# Side-chain swaps in a minibinder for a SiaC family protein

The target is a SiaC family regulatory phosphoprotein domain-containing protein from Bacteroidia, possibly just one domain of it.

Target sequence: MEALKILANESNPAVYFDCKHERFEIRGNSMPENARAFYEPIIAWLDNYADDPCPKTEMIFQMNLLNTSSTKLFIDIFKKINKIVDTGNSEVNVIWYYNYGDDDIWEVGVEFKDFCKSSFELIPIND

Starting binder sequence: MNLGGFSAEELGLFVRLLVLKINKEAQKDFYKLLKEIAKDQKKYGKRELPKKLQKKYLKKAVKIMKKHGVDSNMISQAEDIVAAVN

Folding the sequences together gives this model.
């Protein structure tokens, strides 16, 4: 399965999903003009990945900003992560980074931790 | 393109994420809405809610946001989510 690589800009996060190198990351700002169009290929990639996942999947989120439209698409992303967990074919762990003192990103992480079926680590980082 | 509907649990999660972004006066109305959604979780389990019911709850969320003068960009984004439910 080919890697998914999307470069960050001011409105869209970087995405790097590569099973071969054991890298699964979404990082940066998420306020796309069209959240569905931006996230559709990401969600489709995860849907296909669930059919034959790597033995380990460590999914890293390091978000600076997550607008309302992106929040809905993150629910869809975590639905796909839960599907991967349900296969029993991958050991899934989520790492959710948040900047120390950024209660907004921390609180979002807490909500997704409750929703996610995998192990899920909330990790503070300093500027 | 429809990227997926909402189960009761997922819709509850979405509403809770909205609550994080709004003022405390609005939160009472949203908690009442969460209570309604939770009843449907018992009825529907993990299944996707009927589309009509998904739209009903999302429109209630938008109405609460408008009632309390929530940021117009946040309202517009929520309205786009309502429109995406087919």

The target's site is mostly helical, comprising Glu40, Ile43, much of the stretch from Leu66 to Lys79, and several residues between Glu107 and Phe115. The 86-residue binder starts without a reliable pose.

All structures and binding effects here come from modeling, and none has been tested experimentally. Each mutant carries swaps in the binder and is compared with the parent sequence, the best design up to that point.

## 1. Positions 10, 17, 21 and 77

What happens with glutamine in place of Glu10, phenylalanine in place of Leu17, arginine in place of Lys21 and tryptophan in place of Gln77?

Prediction: The mutant is inferior by the score. Neither it nor the parent sequence docks convincingly, so contacts cannot explain the difference.

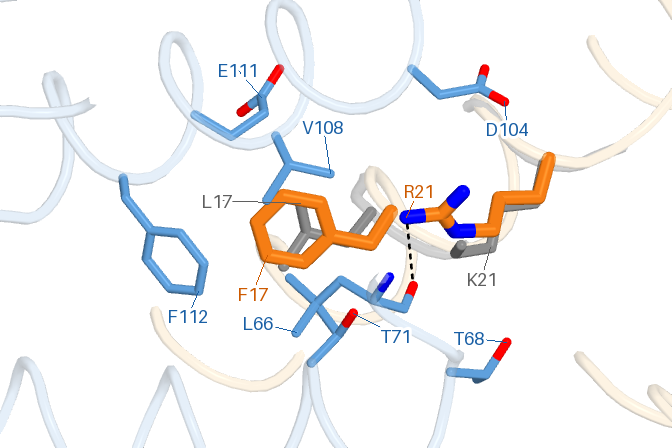
Phe17 and Arg21 near target Leu66, Val108 and Phe112, with old side chains gray, new ones orange and target residues blue. Throughout, dashed lines are the polar contacts of just the one model drawn; the description keeps to bonds found in a majority of the models.

## 2. Positions 2 and 48

How does the binder fare with tryptophan in place of Asn2 and methionine in place of Glu48, both in loops?

Prediction: These swaps are predicted to improve binding and are kept. A credible pose appears, with Trp2 against target Lys72 and Met48 making no lasting contact. An indole ring suits lysine's hydrocarbon stem, though the swaps' contributions cannot be separated.

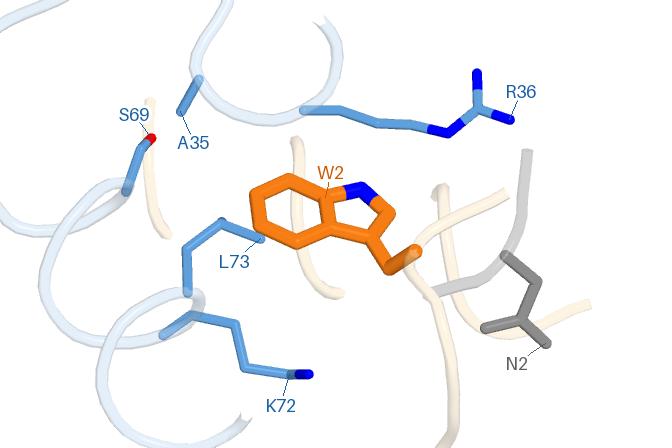
Tryptophan in place of Asn2, near target Arg36, Lys72 and Leu73.

## 3. Position 2

What is the effect of aspartate in place of Trp2?

Prediction: This swap is predicted to impair binding. The ring that rested on target Lys72 is gone, and the pose becomes uncertain. In this sequence, a short acid apparently cannot replace that packing, despite its complementary charge.

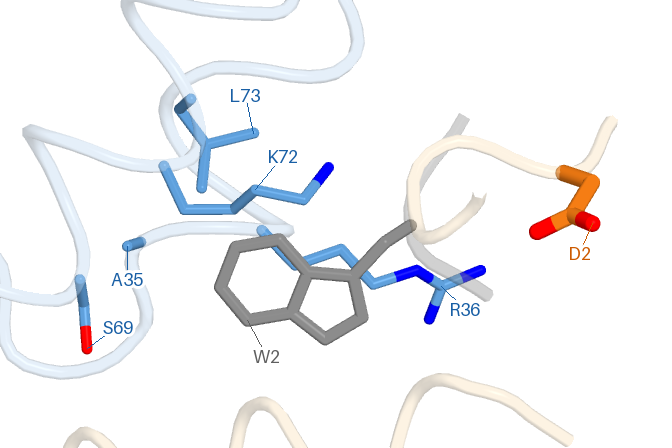
Aspartate in place of Trp2, overlaid on the parent's pose near target Arg36 and Lys72.

## 4. Positions 6 and 17

What follows from isoleucine in place of Phe6 and lysine in place of Leu17?

Prediction: The mutant is far inferior by the score, and no dependable pose remains. Loop residue Phe6 lay against target Lys72, while Leu17 in helix 1 met target Ile75, Val108, Glu111 and Phe112. Burying a charge in that largely nonpolar patch is probably costly, and losing the ring may also matter.

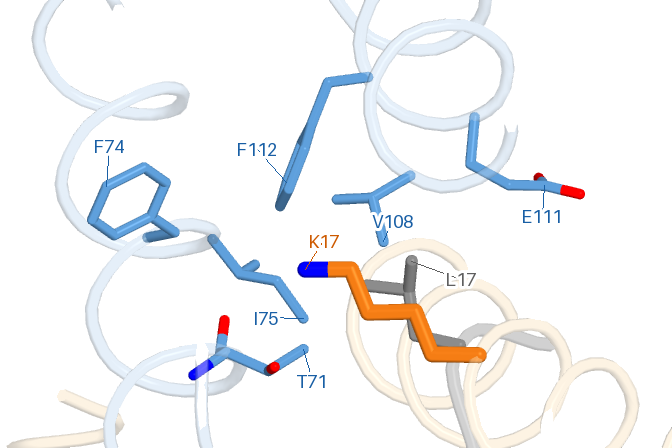
Lysine in place of Leu17, overlaid on the parent's pose near target Ile75, Val108 and Phe112.

## 5. Position 73

How does aspartate in place of Asn73, in helix 4, compare?

Prediction: The score is essentially unchanged, and the parent sequence stays. Neither side chain contacts the target consistently, which may be why the charge matters little. Elsewhere, binder Leu3 gains a contact with target Leu73, without evident benefit.

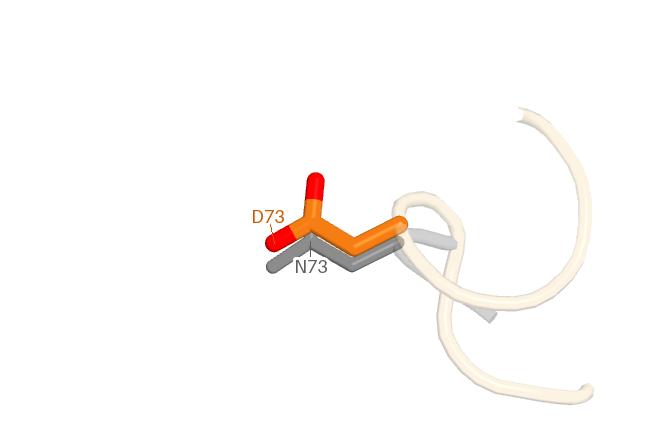
Aspartate in place of Asn73, with no target residue close enough to show.

## 6. Positions 10 and 13

What comes of methionine in place of Glu10 and tyrosine in place of Leu13, both in helix 1?

Prediction: Binding is predicted to be greatly impaired, and the docking becomes unreliable. Glu10 formed a salt bridge with target Lys79 and touched Ile75 and Phe115. Leu13 nestled among target Ile75, Glu111, Phe112 and Phe115. Methionine cannot make the salt bridge, and tyrosine may be too bulky for leucine's space.

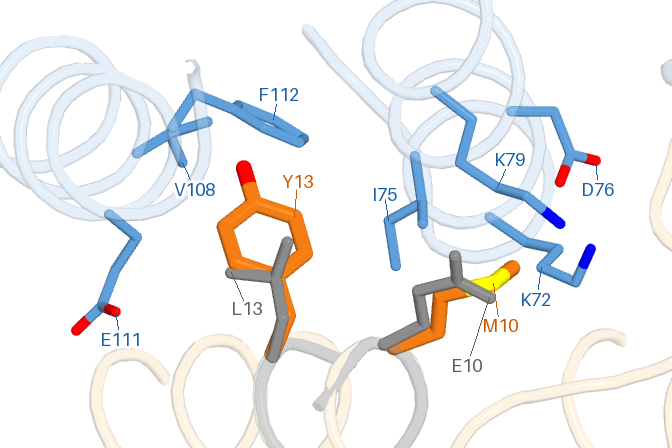
Met10 and Tyr13 overlaid on the parent's pose near target Ile75, Lys79 and Phe112.

## 7. Positions 5 and 20

What happens with methionine in place of both Gly5 and Leu20?

Prediction: By the score, this mutant is inferior, and its placement is uncertain. The backbone of loop residue Gly5 hydrogen-bonded to target Lys79, and Leu20 in helix 1 leaned on target Glu107 and Val108. A side chain at position 5 may restrict the loop, or methionine may fit position 20 less snugly.

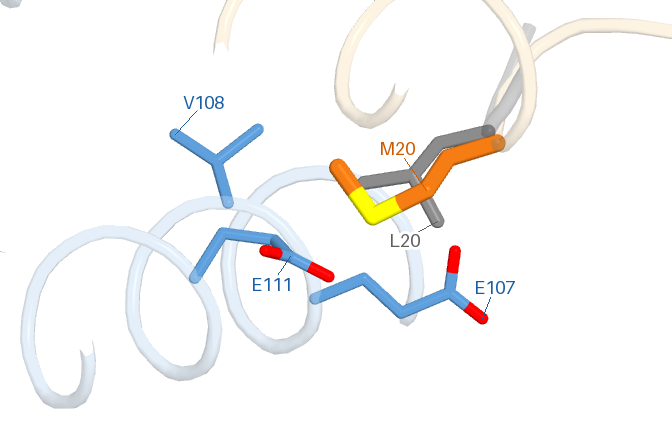
Methionine in place of Leu20, near target Glu107, Val108 and Glu111.

## 8. Positions 22 and 23

How does the binder fare with valine in place of Ile22 and histidine in place of Asn23?

Prediction: The pair is predicted to improve binding greatly, and this mutant becomes the parent sequence. Contacts do not explain the gain: neither loop position engages the target steadily before or after, and the binder's Gly5 even loses its hydrogen bond to target Lys79. An effect on the loop following helix 1 is one possibility.

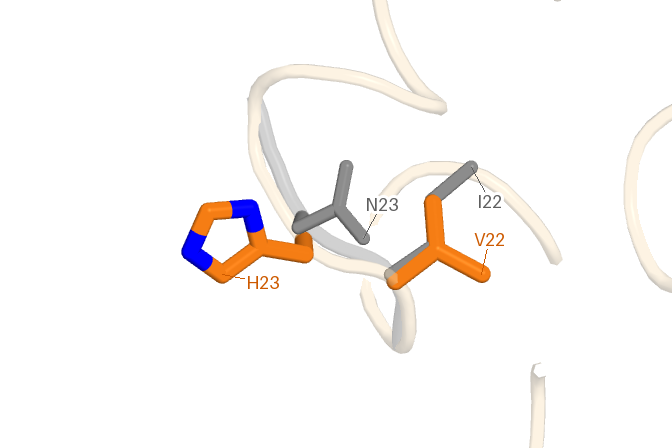
Val22 and His23 replacing isoleucine and asparagine, with no target residue near enough to draw.

## 9. Positions 10 and 77

What is the effect of aspartate in place of Glu10 and glutamate in place of Gln77?

Prediction: The result is inferior by the score. Asp10 keeps the salt bridge to target Lys79 and the contact with Ile75 but no longer reaches Phe115. In helix 4, Glu77 retains glutamine's packing on target Asn67, Thr68 and Ser69 and its hydrogen bonds to the latter two. The shorter reach at position 10 may be responsible, or the new charge at 77.

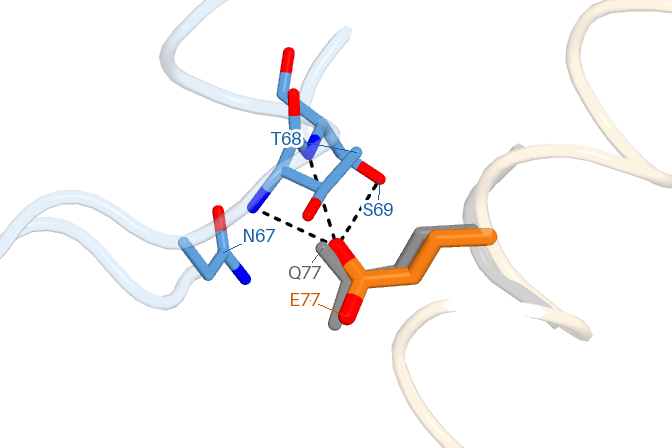
Glutamate in place of Gln77, beside target Asn67, Thr68 and Ser69.

## 10. Positions 3 and 77

What follows from methionine in place of Leu3 and tyrosine in place of Gln77?

Prediction: These swaps are predicted to impair binding severely, leaving no trustworthy pose. Loop residue Leu3 rested on target Arg36, and Gln77 hydrogen-bonded to the backbone of target Thr68 and Ser69. A rigid ring is unlikely to reproduce that amide's geometry, although Met3 may contribute too.

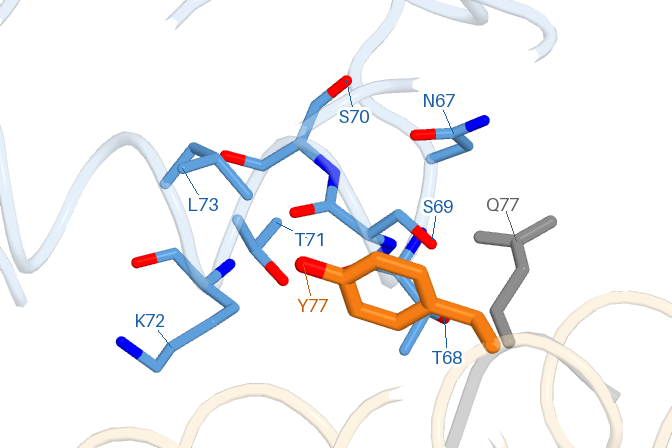
Tyrosine in place of Gln77, overlaid on the parent's pose near target Asn67, Thr68 and Ser69.

## 11. Positions 20 and 77

How do tryptophan in place of Leu20 and threonine in place of Gln77 compare?

Prediction: The score marks this mutant as far inferior, and it fails to settle on the target. Tryptophan may crowd target Glu107 and Val108, where leucine fitted. Threonine is polar but probably too short for glutamine's hydrogen bonds to target Thr68 and Ser69.

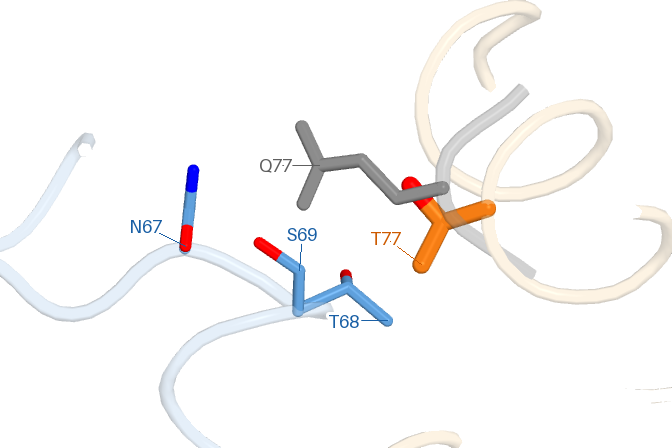
Threonine in place of Gln77, with target Asn67, Thr68 and Ser69.

## 12. Positions 9, 13, 16 and 81

What comes of valine in place of Glu9, asparagine in place of Leu13, and glutamate in place of both Arg16 and Ile81?

Prediction: Binding is predicted to be heavily impaired, with no well-defined pose. Glu9 touched target Phe115, Ile81 touched target Lys72, and Arg16 formed a salt bridge with target Glu111. Glu16 would repel that acid, and Asn13 would put a polar group against target Ile75 and Phe112. No single swap can be blamed.

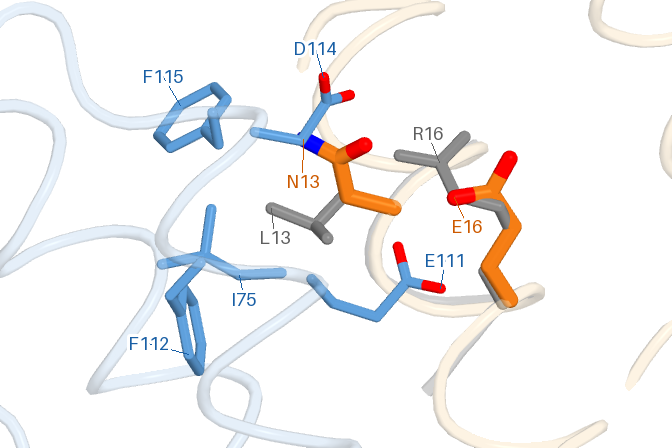
Asn13 and Glu16 overlaid on the parent's pose near target Glu111, Phe112 and Phe115.

## 13. Position 82

What happens with leucine in place of Val82, in helix 4?

Prediction: The mutant is superior by the score and is carried forward. Neither residue holds a contact with the target, but the binder's Gly5 regains its backbone hydrogen bond to target Lys79. Leucine favors helices more than valine does, so the benefit may come indirectly through the fold.

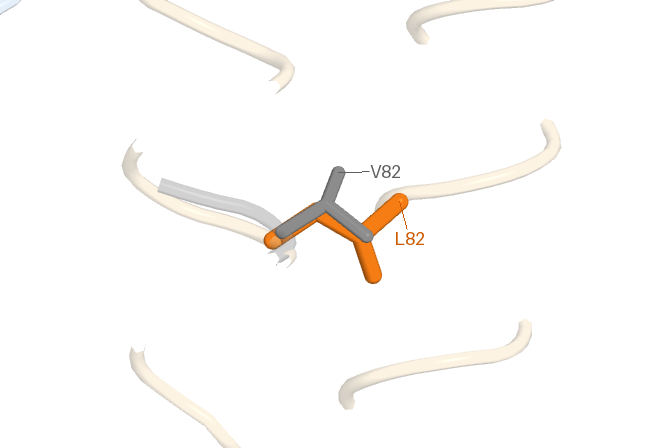
Leucine in place of Val82, with no target residue in drawing range.

## 14. Positions 2, 35, 40 and 59

How does the binder fare with aspartate in place of Trp2, glutamate in place of both Lys35 and Asp40, and arginine in place of Lys59?

Prediction: Together they are predicted to improve binding, and all four are kept. None of these positions, in the opening loop and helices 2 and 3, touches the target steadily before or after, so contacts leave the gain unexplained. Trp2 has by now left target Lys72, which may be why aspartate is tolerated here, unlike in mutant 3.

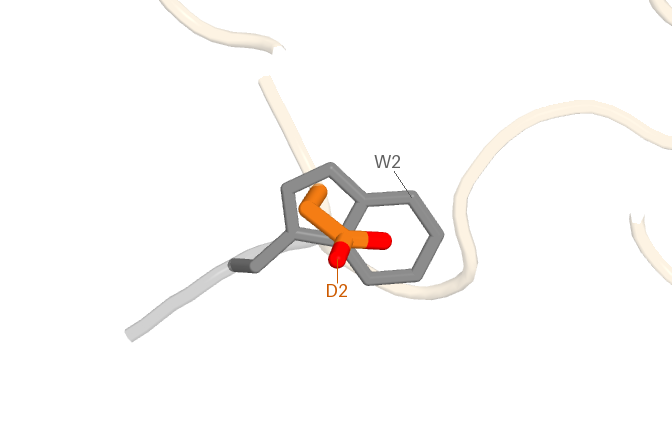
Aspartate in place of Trp2, with no target residue close enough to appear.

## 15. Positions 9 and 20

What is the effect of tryptophan in place of Glu9 and asparagine in place of Leu20?

Prediction: This pair is predicted to impair binding. Trp9 still meets target Phe115, but Asn20 only grazes target Glu107 and Glu111, giving up leucine's contact with Val108. Binder Leu17 also loses target Ile75, and binder Lys21 loses its hydrogen bond to the backbone of target Leu66. The pattern suggests that helix 1 sits less securely.

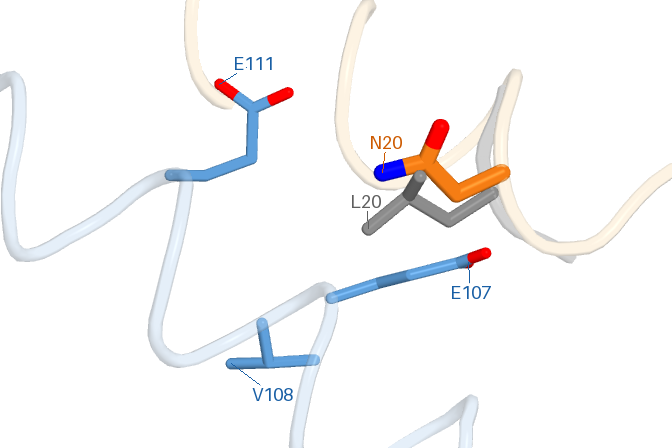
Asparagine in place of Leu20, near target Glu107, Val108 and Glu111.

## 16. Positions 9, 10, 14 and 77

What follows from alanine in place of Glu9, glutamine in place of Glu10, and lysine in place of both Phe14 and Gln77?

Prediction: The mutant is far inferior by the score and has no convincing pose. Phe14 in helix 1 covered target Thr68, Lys72 and Ile75, so lysine there would bring like charges together. Gln10 cannot form a salt bridge with target Lys79, Ala9 offers target Phe115 little surface, and Lys77 lacks glutamine's hydrogen-bond acceptor. Any of these could contribute.

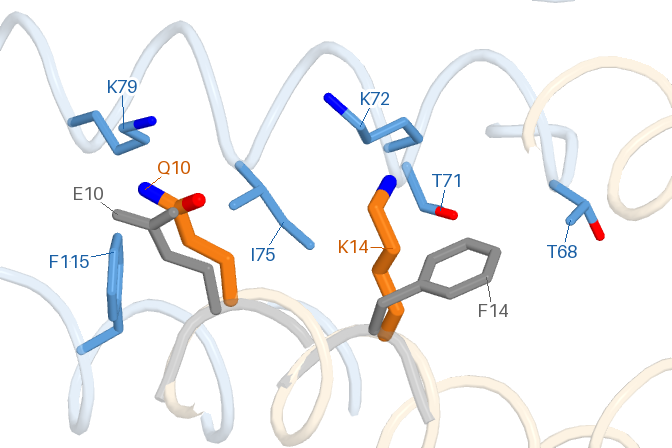
Gln10 and Lys14 overlaid on the parent's pose near target Lys72, Ile75 and Lys79.

## 17. Positions 10 and 21

What comes of tryptophan in place of Glu10 and histidine in place of Lys21?

Prediction: A large impairment of binding is predicted, and the pose is no longer reliable. Tryptophan removes the charge that paired with target Lys79, while histidine may not reach the backbone of target Leu66 as lysine did. Their separate effects are unknown.

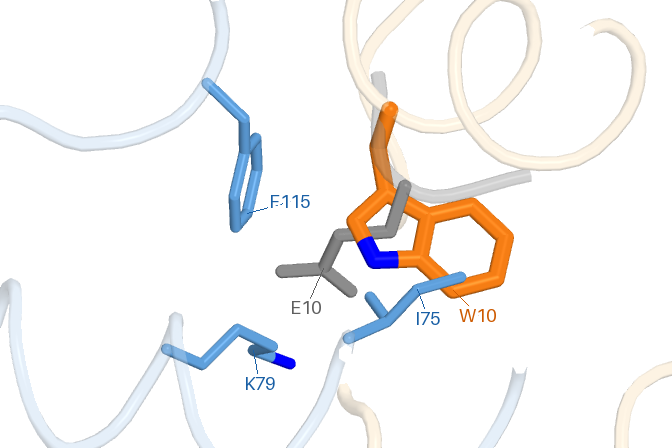
Tryptophan in place of Glu10, near target Ile75, Lys79 and Phe115.

## What the predictions favor

Mutant 14 is the best design, far superior to the start by the score and with a confidently modeled interface. It carries Asp2, Val22, His23, Glu35, Glu40, Met48, Arg59 and Leu82.

Final binder sequence: MDLGGFSAEELGLFVRLLVLKVHKEAQKDFYKLLEEIAKEQKKYGKRMLPKKLQKKYLRKAVKIMKKHGVDSNMISQAEDILAAVN

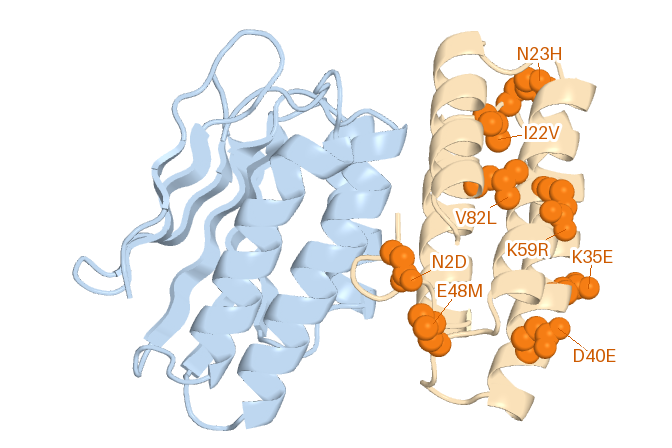
The final complex, with the target pale blue, the binder pale orange and side chains that differ from the start as orange spheres.

None of the retained swaps makes a steady target contact. The original residues carry the interface, chiefly along helix 1. The predictions favor nonpolar Leu13, Phe14, Leu17 and Leu20 over the target surface around Ile75, Val108, Phe112 and Phe115. Alongside them, they favor a long acid at binder position 10 for target Lys79, arginine at 16 for target Glu111, and lysine at 21 for the backbone of target Leu66. Binder Glu9 adds packing on target Phe115.

In helix 4, glutamine is favored at position 77 for hydrogen bonding to the backbone of target Thr68 and Ser69. Binder Ile81 and Phe6 supply nonpolar contact with target Lys72, while Leu3 rests on target Glu40 and Ile43.

Most swaps came in groups, so individual preferences remain inferences. The predictions argue against polar or oversized replacements for the helix 1 leucines, against removing or reversing the paired charges, and against replacing Gln77. They favor preserving this face and exploring positions away from it.